# Side chains at the interface of a minibinder and MORN repeat containing 2

The target is MORN repeat containing 2, from Euteleostomi; the sequence shown may be a single domain. Its binding site combines strands rich in aromatic and aliphatic side chains with loops that mix polar and nonpolar groups.

Target sequence: DGECIRTPDGALVRHGDGIHTTPNGIIYTGTWKNDKMNGTGRLEHPSGAVYEGEFKDNMFHGLGTYLFPNGAKYIGNFNENKLEGEGEFIDTQGLEWSGTFHYTAAPGLKLKLEM

The binder is a helical miniprotein of 94 residues, with this starting sequence: SESERLSKEAEKLAKQAVKYGRRLKKNPNDKEAQKKAEETAKKMGKVSEELAKIFEKMSIKEMMNFKKEAEKYPYADPIFIPIRIKLEFLLYLN

Folding the sequences together gives this model.
């Protein structure tokens, strides 16, 4: 399963590099801290969705790339699983969108021009 | 439902953005397409904010149902990013 350490009470927890597969088929490959996804990693959903980037305590955090099942892609910042700050979205037709994201909204989403 | 109405609107707006984006790719100085693209982006932002308010109130069951229904609206997928990601973490942790 990966690297582990023992807690002061004797329990074995994941710490360091490892792979975890949930019963519903989600796969995480990356670093762990006390049984939580933390550091750099890749999370794959059976639908084909993939997050690759930084994690903090089981949450998307910092810079990351989210690949959607239909091939679209988001590249930007996350805070506690929420889109936060500047980011880019590339749709399935190759159009690029940029914007500022806040929580569950994308109020500044704009289409980027291509030359 | 309100979320379904907003999802349909998001899909329509995303398709409009693609239309004007293609016009701008052919002629970057197309002032009408520039104006329409900007108006479309503003409307997409408002829809995103309205959907966000609805998402904040959804139960896990409602979010799962919404995710299934949202598959009807592939062009609107960028607007659904936050709830899809949130739901994946909730399911993974449970």
């Amino acid at each position: 399963d990966g690297e582990c350490i023992r807690t002061p009470d004797g329990a074995l927890v994941r710490h360091g590099d490892g792979i975890h597969t949930t019963p519903n088929g989600i796969i995480y490959t990356g670093t762990w801290k006390n049984d939580k996804m933390n550091g750099t990693g890749r999370l794959e959903h059976p639908s084909g969705a993939v997050y690759e980037g930084e994690f903090k305590d089981n949450m998307f955090h910092g810079l990351g790339t989210y690949l959607f099942p239909n091939g679209a892609k988001y590249i930007g910042n996350f805070n506690e699983n929420k889109l936060e700050g500047e980011g880019e979205f590339i749709d399935t037709q190759g159009l690029e969108w940029s914007g500022t994201f806040h929580y569950t909204a994308a109020p500044g989403l704009k289409l980027k021009l291509e030359m | 439902s309100e979320s379904e109405r907003l999802s349909k609107e998001a899909e329509k707006l995303a398709k409009q953005a693609v239309k004007y984006g293609r016009r701008l790719k052919k002629n970057p100085n197309d002032k009408e397409a520039q104006k329409k693209a900007e108006e479309t982006a503003k409307k997409m932002g408002k829809v995103s904010e309205e959907l966000a308010k609805i998402f904040e109130k959804m139960s896990i069951k409602e979010m799962m149902n919404f995710k299934k229904e949202a598959e009807k609206y592939p062009y609107a997928d960028p607007i659904f990013i936050p709830i899809r990601i949130k739901l994946e973490f909730l399911l993974y942790l449970n």

Every structure and binding outcome here comes from computation, not experiment. Each mutant is compared with the parent sequence, meaning the best design up to that point.

## Helix 4 and the target's I26 and T104

Q: Should Y92L go into an affinity-maturation round?

A: It is optional; predicted binding is about the same. On binder helix 4, Y92 only grazes the target's I26, whereas leucine rests against both I26 and L43. Leucine suits these aliphatic partners, but the contacts bring no clear advantage, and the parent sequence stays.

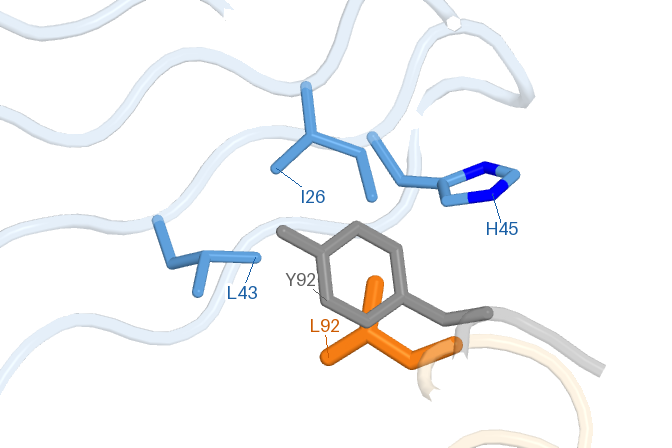
Y92L, with the old binder overlaid on the new pose, the old side chain gray, the new one orange and target residues I26, L43 and H45 blue. Throughout, dashed lines are the polar contacts of just the one model drawn; only those that persist from model to model count as bonds in the text.

Q: Should we expect P82G to boost binding?

A: Yes, a boost is predicted. P82 in helix 4 lies against the target's T104, while glycine only brushes L83, Y103 and T104. Nearby, binder I81 gains contact with target F101, and binder I83 with target T104. Removing the rigid proline ring may let the helix settle more comfortably. P82G joins the parent sequence.

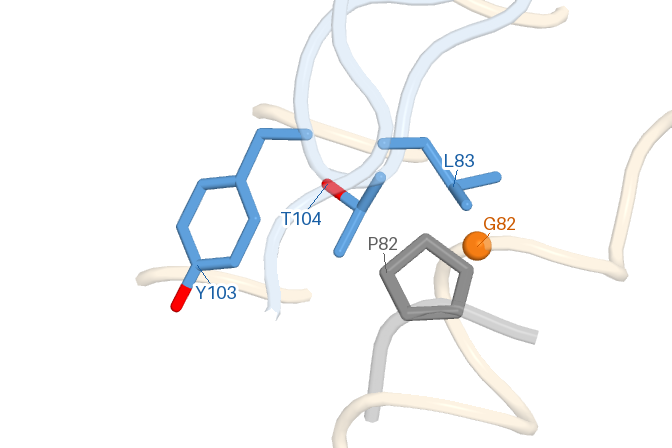
P82G beside target residues L83, Y103 and T104.

## Helices 2 and 4 around the target's W97 and the Y103 loop

Q: What is the binding consequence of A52M?

A: Predicted binding is greatly reduced. A52 in helix 2 fits against the target's T104 and A105, and with methionine the binder cannot be placed reliably. Space that suits a methyl group probably cannot hold a long side chain. Alanine stays.

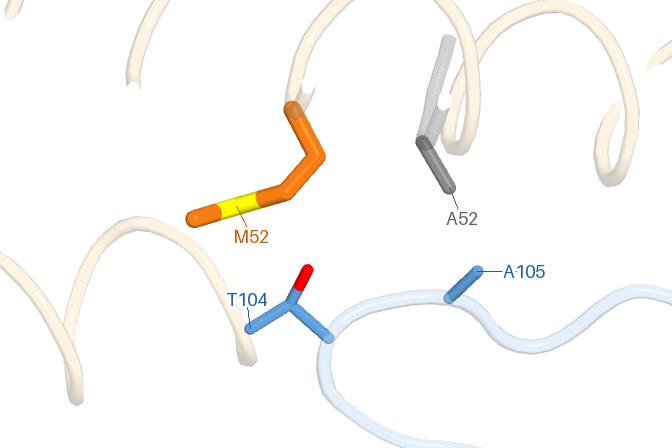
A52M with target residues T104 and A105.

Q: Will the target be bound less tightly after M44F?

A: Yes, far less tightly, by prediction. M44 in helix 2 leans on the target's W97, and the mutant yields no trustworthy complex. Flexible methionine may mould itself around the tryptophan in a way that a rigid phenyl ring cannot. M44 is kept.

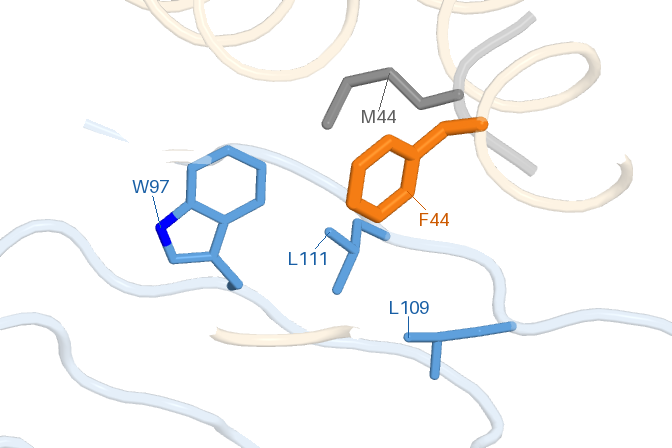
M44F with target residues W97, L109 and L111.

Q: Should K86Q and E88N go forward together?

A: They are optional; modelled binding seems unaffected. In helix 4, K86 hydrogen-bonds to the target's Y103 and lies along Y103 and T104; glutamine keeps only T104. Binder E88 skims the target's H45, S47, A49 and Y66, while asparagine hydrogen-bonds to Y66. Binder Y75 also loses its packing against target Q93. Gains and losses may cancel, and neither replacement is adopted.

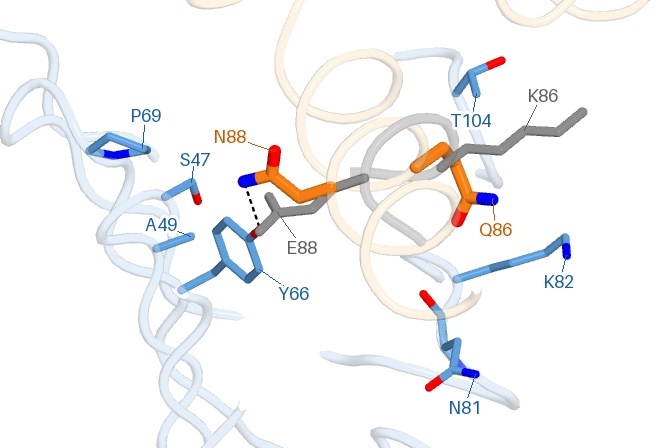
K86Q and E88N among target residues including S47, A49, Y66 and T104.

Q: Should we expect A52L to boost binding?

A: No, expect a decline. Leucine keeps alanine's contact with target T104 but loses A105. Binder S48 and I83 lose their packing against target A106 and T104, respectively, although binder V18 reaches target W97. Together with A52M, this suggests that helix 2 needs a small residue to lie close to the loop. A52 remains.

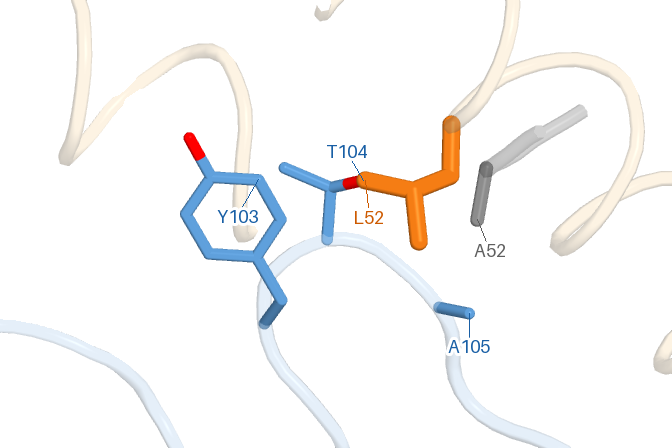
A52L beside target residues Y103, T104 and A105.

Q: How does combining S48L with Y92I affect binding?

A: Computed binding falls sharply. In the parent sequence, S48 in helix 2 touches target A106 and hydrogen-bonds to its backbone, while Y92 rests on target H45. The mutant has no dependable bound arrangement. Exchanging a small hydrogen-bonding side chain for bulky leucine is a plausible cause, but the two replacements cannot be judged separately. Both are dropped.

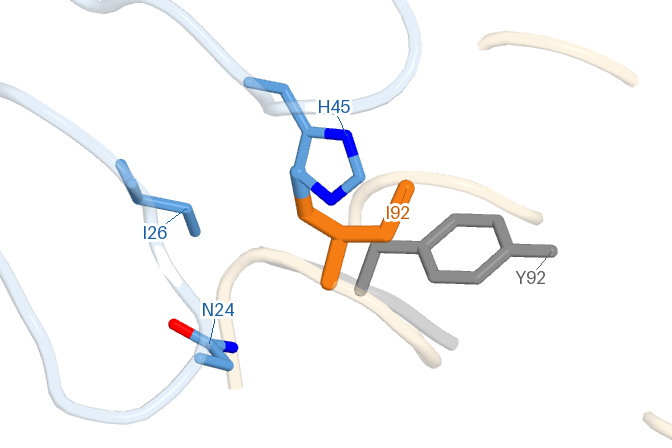
The Y92I replacement with target residues N24, I26 and H45.

Q: Will the target be bound less tightly after G82S and K86Y?

A: Yes, weaker binding is predicted. Where glycine hardly touches, serine presses on the target's L83 and T104 and hydrogen-bonds to the Y103 backbone. Tyrosine, however, gives up lysine's hold on target Y103 and T104 and finds no steady partner. Binder V18 and I85 gain target L95 and F60, respectively, while binder Y92 leaves target H45. Either replacement could be responsible, and neither is kept.

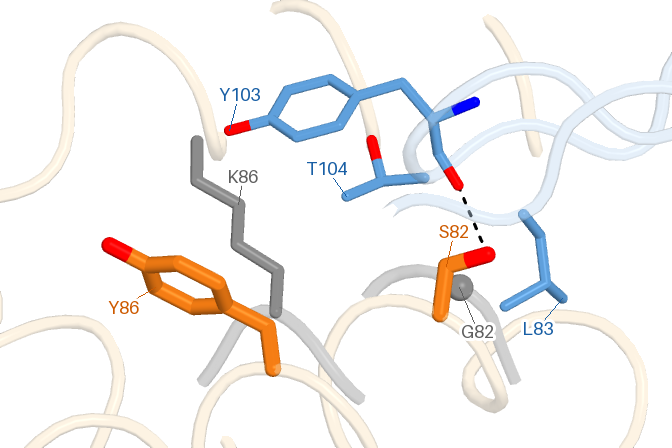
G82S and K86Y with target residues L83, Y103 and T104.

## Helix 4 across the target's aromatic face

Q: Does I85W belong in an affinity-maturation round?

A: It is optional; binding is predicted to be much the same. I85 sits on the target's Y66, F68 and L83. Tryptophan gives up F68 but covers the target's F60, Y66, F78, N81, L83 and Y103, with a hydrogen bond to the N81 backbone. Binder E88 gains target F68 and P69, while binder I83 loses target T104 and binder F89 loses target F60. This broad patch seems to accept bulk without rewarding it. I85 stays.

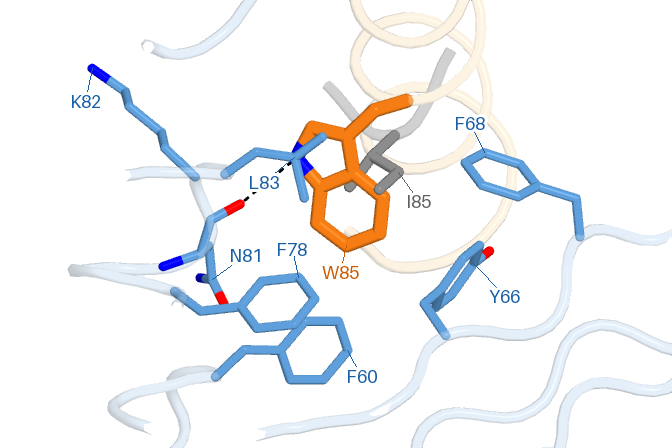
I85W among target residues including F60, Y66, F68, F78, N81 and L83.

Q: Should we expect the binder replacement F89N to boost binding?

A: Yes, a large boost is predicted. Phenylalanine lies against the target's F60 and N81, whereas asparagine hydrogen-bonds to the N81 backbone. Binder Y92 gains target P46 and binder L93 gains target H45, though binder I83 loses its packing on target T104. A compact amide suits a loop's backbone and may let the helix end draw closer. F89N enters the parent sequence.

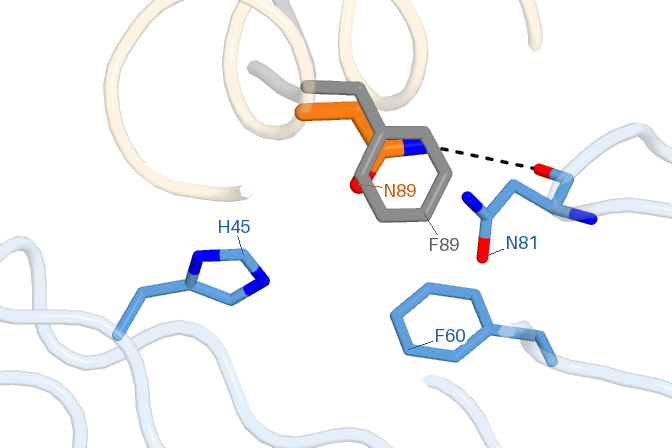
F89N with target residues H45, F60 and N81.

Q: What does K86V mean for binding?

A: Predicted binding is much reduced. Lysine rests on target Y103, but valine merely grazes T104. Binder Y75 and L93 lose packing against target Q93 and F60, respectively, while binder I83 and Y92 gain target T104 and S47. Valine is probably too short to reach the ring, and its branching suits helices poorly. Lost Y103 contact may not be the whole explanation, since the earlier K86Q and E88N mutant tolerates that loss. K86 is retained.

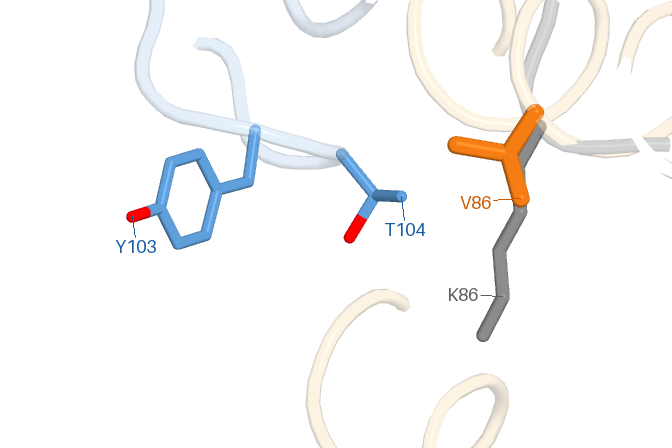
K86V beside target residues Y103 and T104.

Q: Will the target be held less tightly after E88F?

A: No, about equally tightly, as modelled. E88 now touches the target's H45 and A49 and hydrogen-bonds to S47. Phenylalanine trades that bond for added packing on target L43 and Y66. Binder N89 settles against target N81, but binder Y92 loses its links to target N24 and P46, and binder L93 leaves target H45. The exchange appears even, and E88 stays.

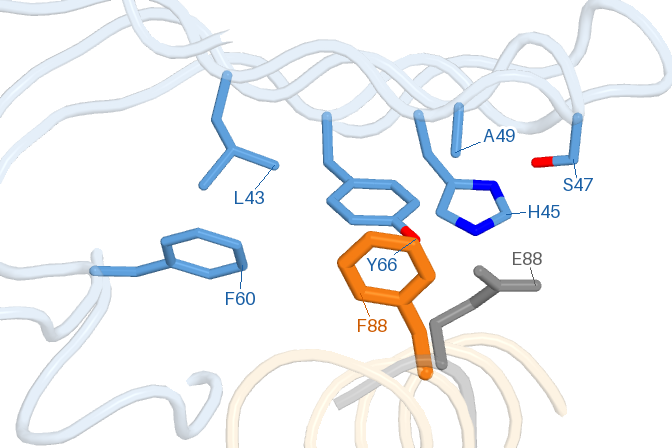
E88F with target residues L43, H45, S47, A49, F60 and Y66.

## The two ends of helix 4

Q: Should Y75G go into affinity maturation?

A: No; it is predicted to undermine binding severely. Y75 hydrogen-bonds to the target's Q93 and lies against Q93 and L95. Glycine has only a glancing contact with target N70, and renewed packing of binder I83 on target T104 does not compensate. Tyrosine probably anchors this end, and glycine may also loosen the helix. Y75 remains.

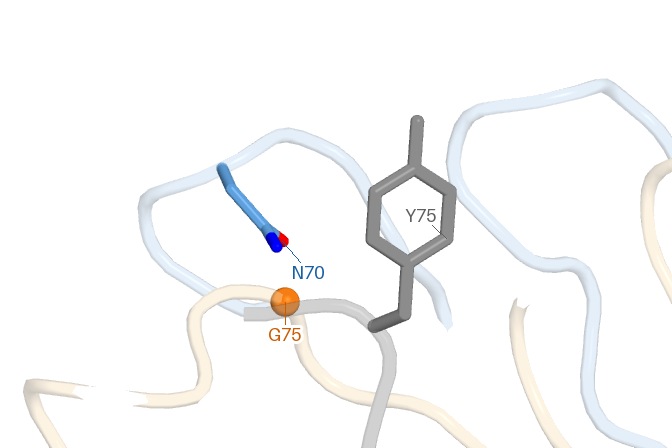
Y75G near target residue N70, with the old binder overlaid on the new pose.

Q: Should we expect Y92L to boost binding in the present parent sequence?

A: No, a decline is expected. Leucine preserves tyrosine's packing on the target's I26, H45 and P46, but the hydrogen bond from this residue's backbone to target N24 disappears. Binder L93 also loses the target's L43, H45 and F60. The same replacement is neutral in the starting design; with P82G and F89N present, this helix end seems to have more to lose. Y92 is kept.

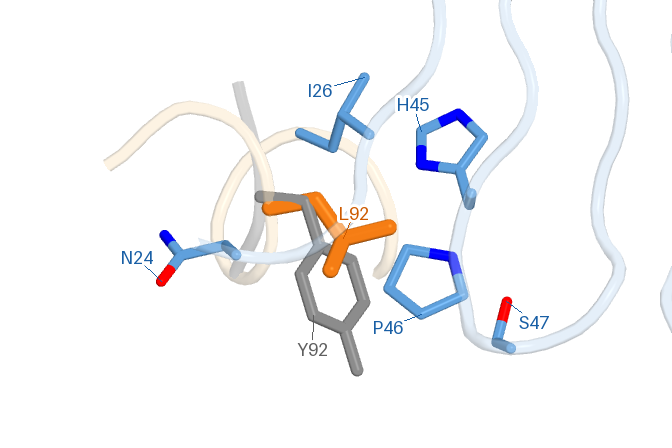
Y92L with target residues N24, I26, H45, P46 and S47.

## The target's strands around F68 and its H45 edge

Q: What is the binding consequence of I81A together with I83F?

A: Predicted binding is enhanced. In helix 4, I81 contacts the target's F68, L83, F89 and F101, of which alanine keeps only F89. Binder position 83 just skims target T104 with either side chain. These contacts do not explain the gain, and neither replacement can take the credit alone. Both join the parent sequence.

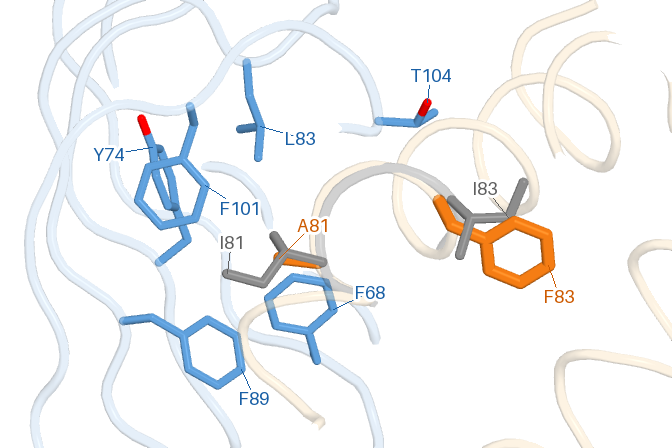
I81A and I83F with target residues F68, Y74, L83, F89, F101 and T104.

Q: Will the target be bound less tightly after A14D and R84I?

A: Yes, less tightly, according to the prediction. A14 in helix 1 rests on target W97, whereas aspartate puts a negative charge near the target's D91. In helix 4, isoleucine retains arginine's contact with target F68. Binder V18, S48 and A81 gain target Q93, A105 and F68, respectively, but binder Y75 loses its hold on target Q93 and L95. Charge repulsion is a reasonable suspect, though R84I may contribute. Neither is carried forward.

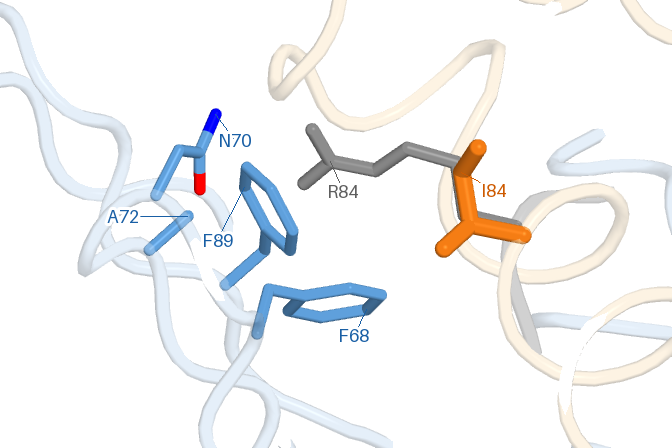
The R84I replacement with target residues F68, N70, A72 and F89.

Q: Should Y92N go into an affinity-maturation round?

A: It is optional; computed binding seems unaffected. Y92 spreads over the target's I26, H45, P46 and S47, with its backbone hydrogen-bonded to N24. Asparagine keeps the packing on target I26 and hydrogen-bonds to H45. Binder E88 gains target H45, while binder L93 loses target I26. The new polar contact, which leucine cannot offer, may offset the losses. The parent sequence is unchanged.

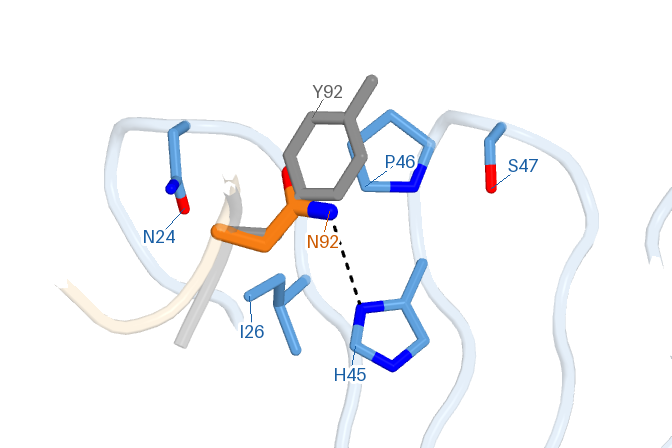
Y92N with target residues N24, I26, H45, P46 and S47.

## The whole interface

The best design carries P82G, I81A, I83F and F89N. It is predicted to bind far better than the start, and its interface is modelled with confidence.

Final sequence: SESERLSKEAEKLAKQAVKYGRRLKKNPNDKEAQKKAEETAKKMGKVSEELAKIFEKMSIKEMMNFKKEAEKYPYADPIFAGFRIKLENLLYLN

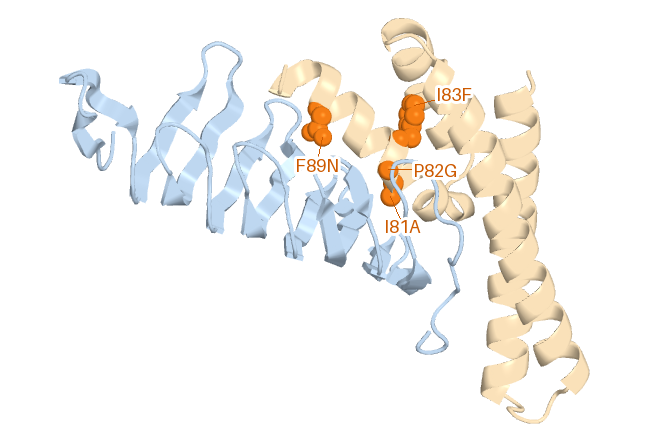
The final complex, with the target pale blue, the binder pale orange and the side chains that differ from the start as orange spheres.

What does this target want from a binder? The predictions favor helix 4 lying across its hydrophobic strands, with tyrosine at binder position 75 reaching target Q93 and L95, and a long side chain such as lysine at 86 beside the target's Y103 loop. They favor glycine at binder position 82, a compact hydrogen-bonding asparagine at 89, and A81 and F83 as a pair. Position 85 accepts either isoleucine or tryptophan, and 88 tolerates both polar and aromatic side chains. At 92, tyrosine or asparagine serves once G82 and N89 are present.

On helix 2, the predictions favor flexible M44 against target W97 and small A52 against the loop. Paired replacements suggest, less firmly, keeping binder S48 for its hydrogen bond and avoiding a negative charge at binder position 14. The clearest things to avoid in the binder are bulk at 52, phenylalanine at 44, glycine at 75 and valine at 86.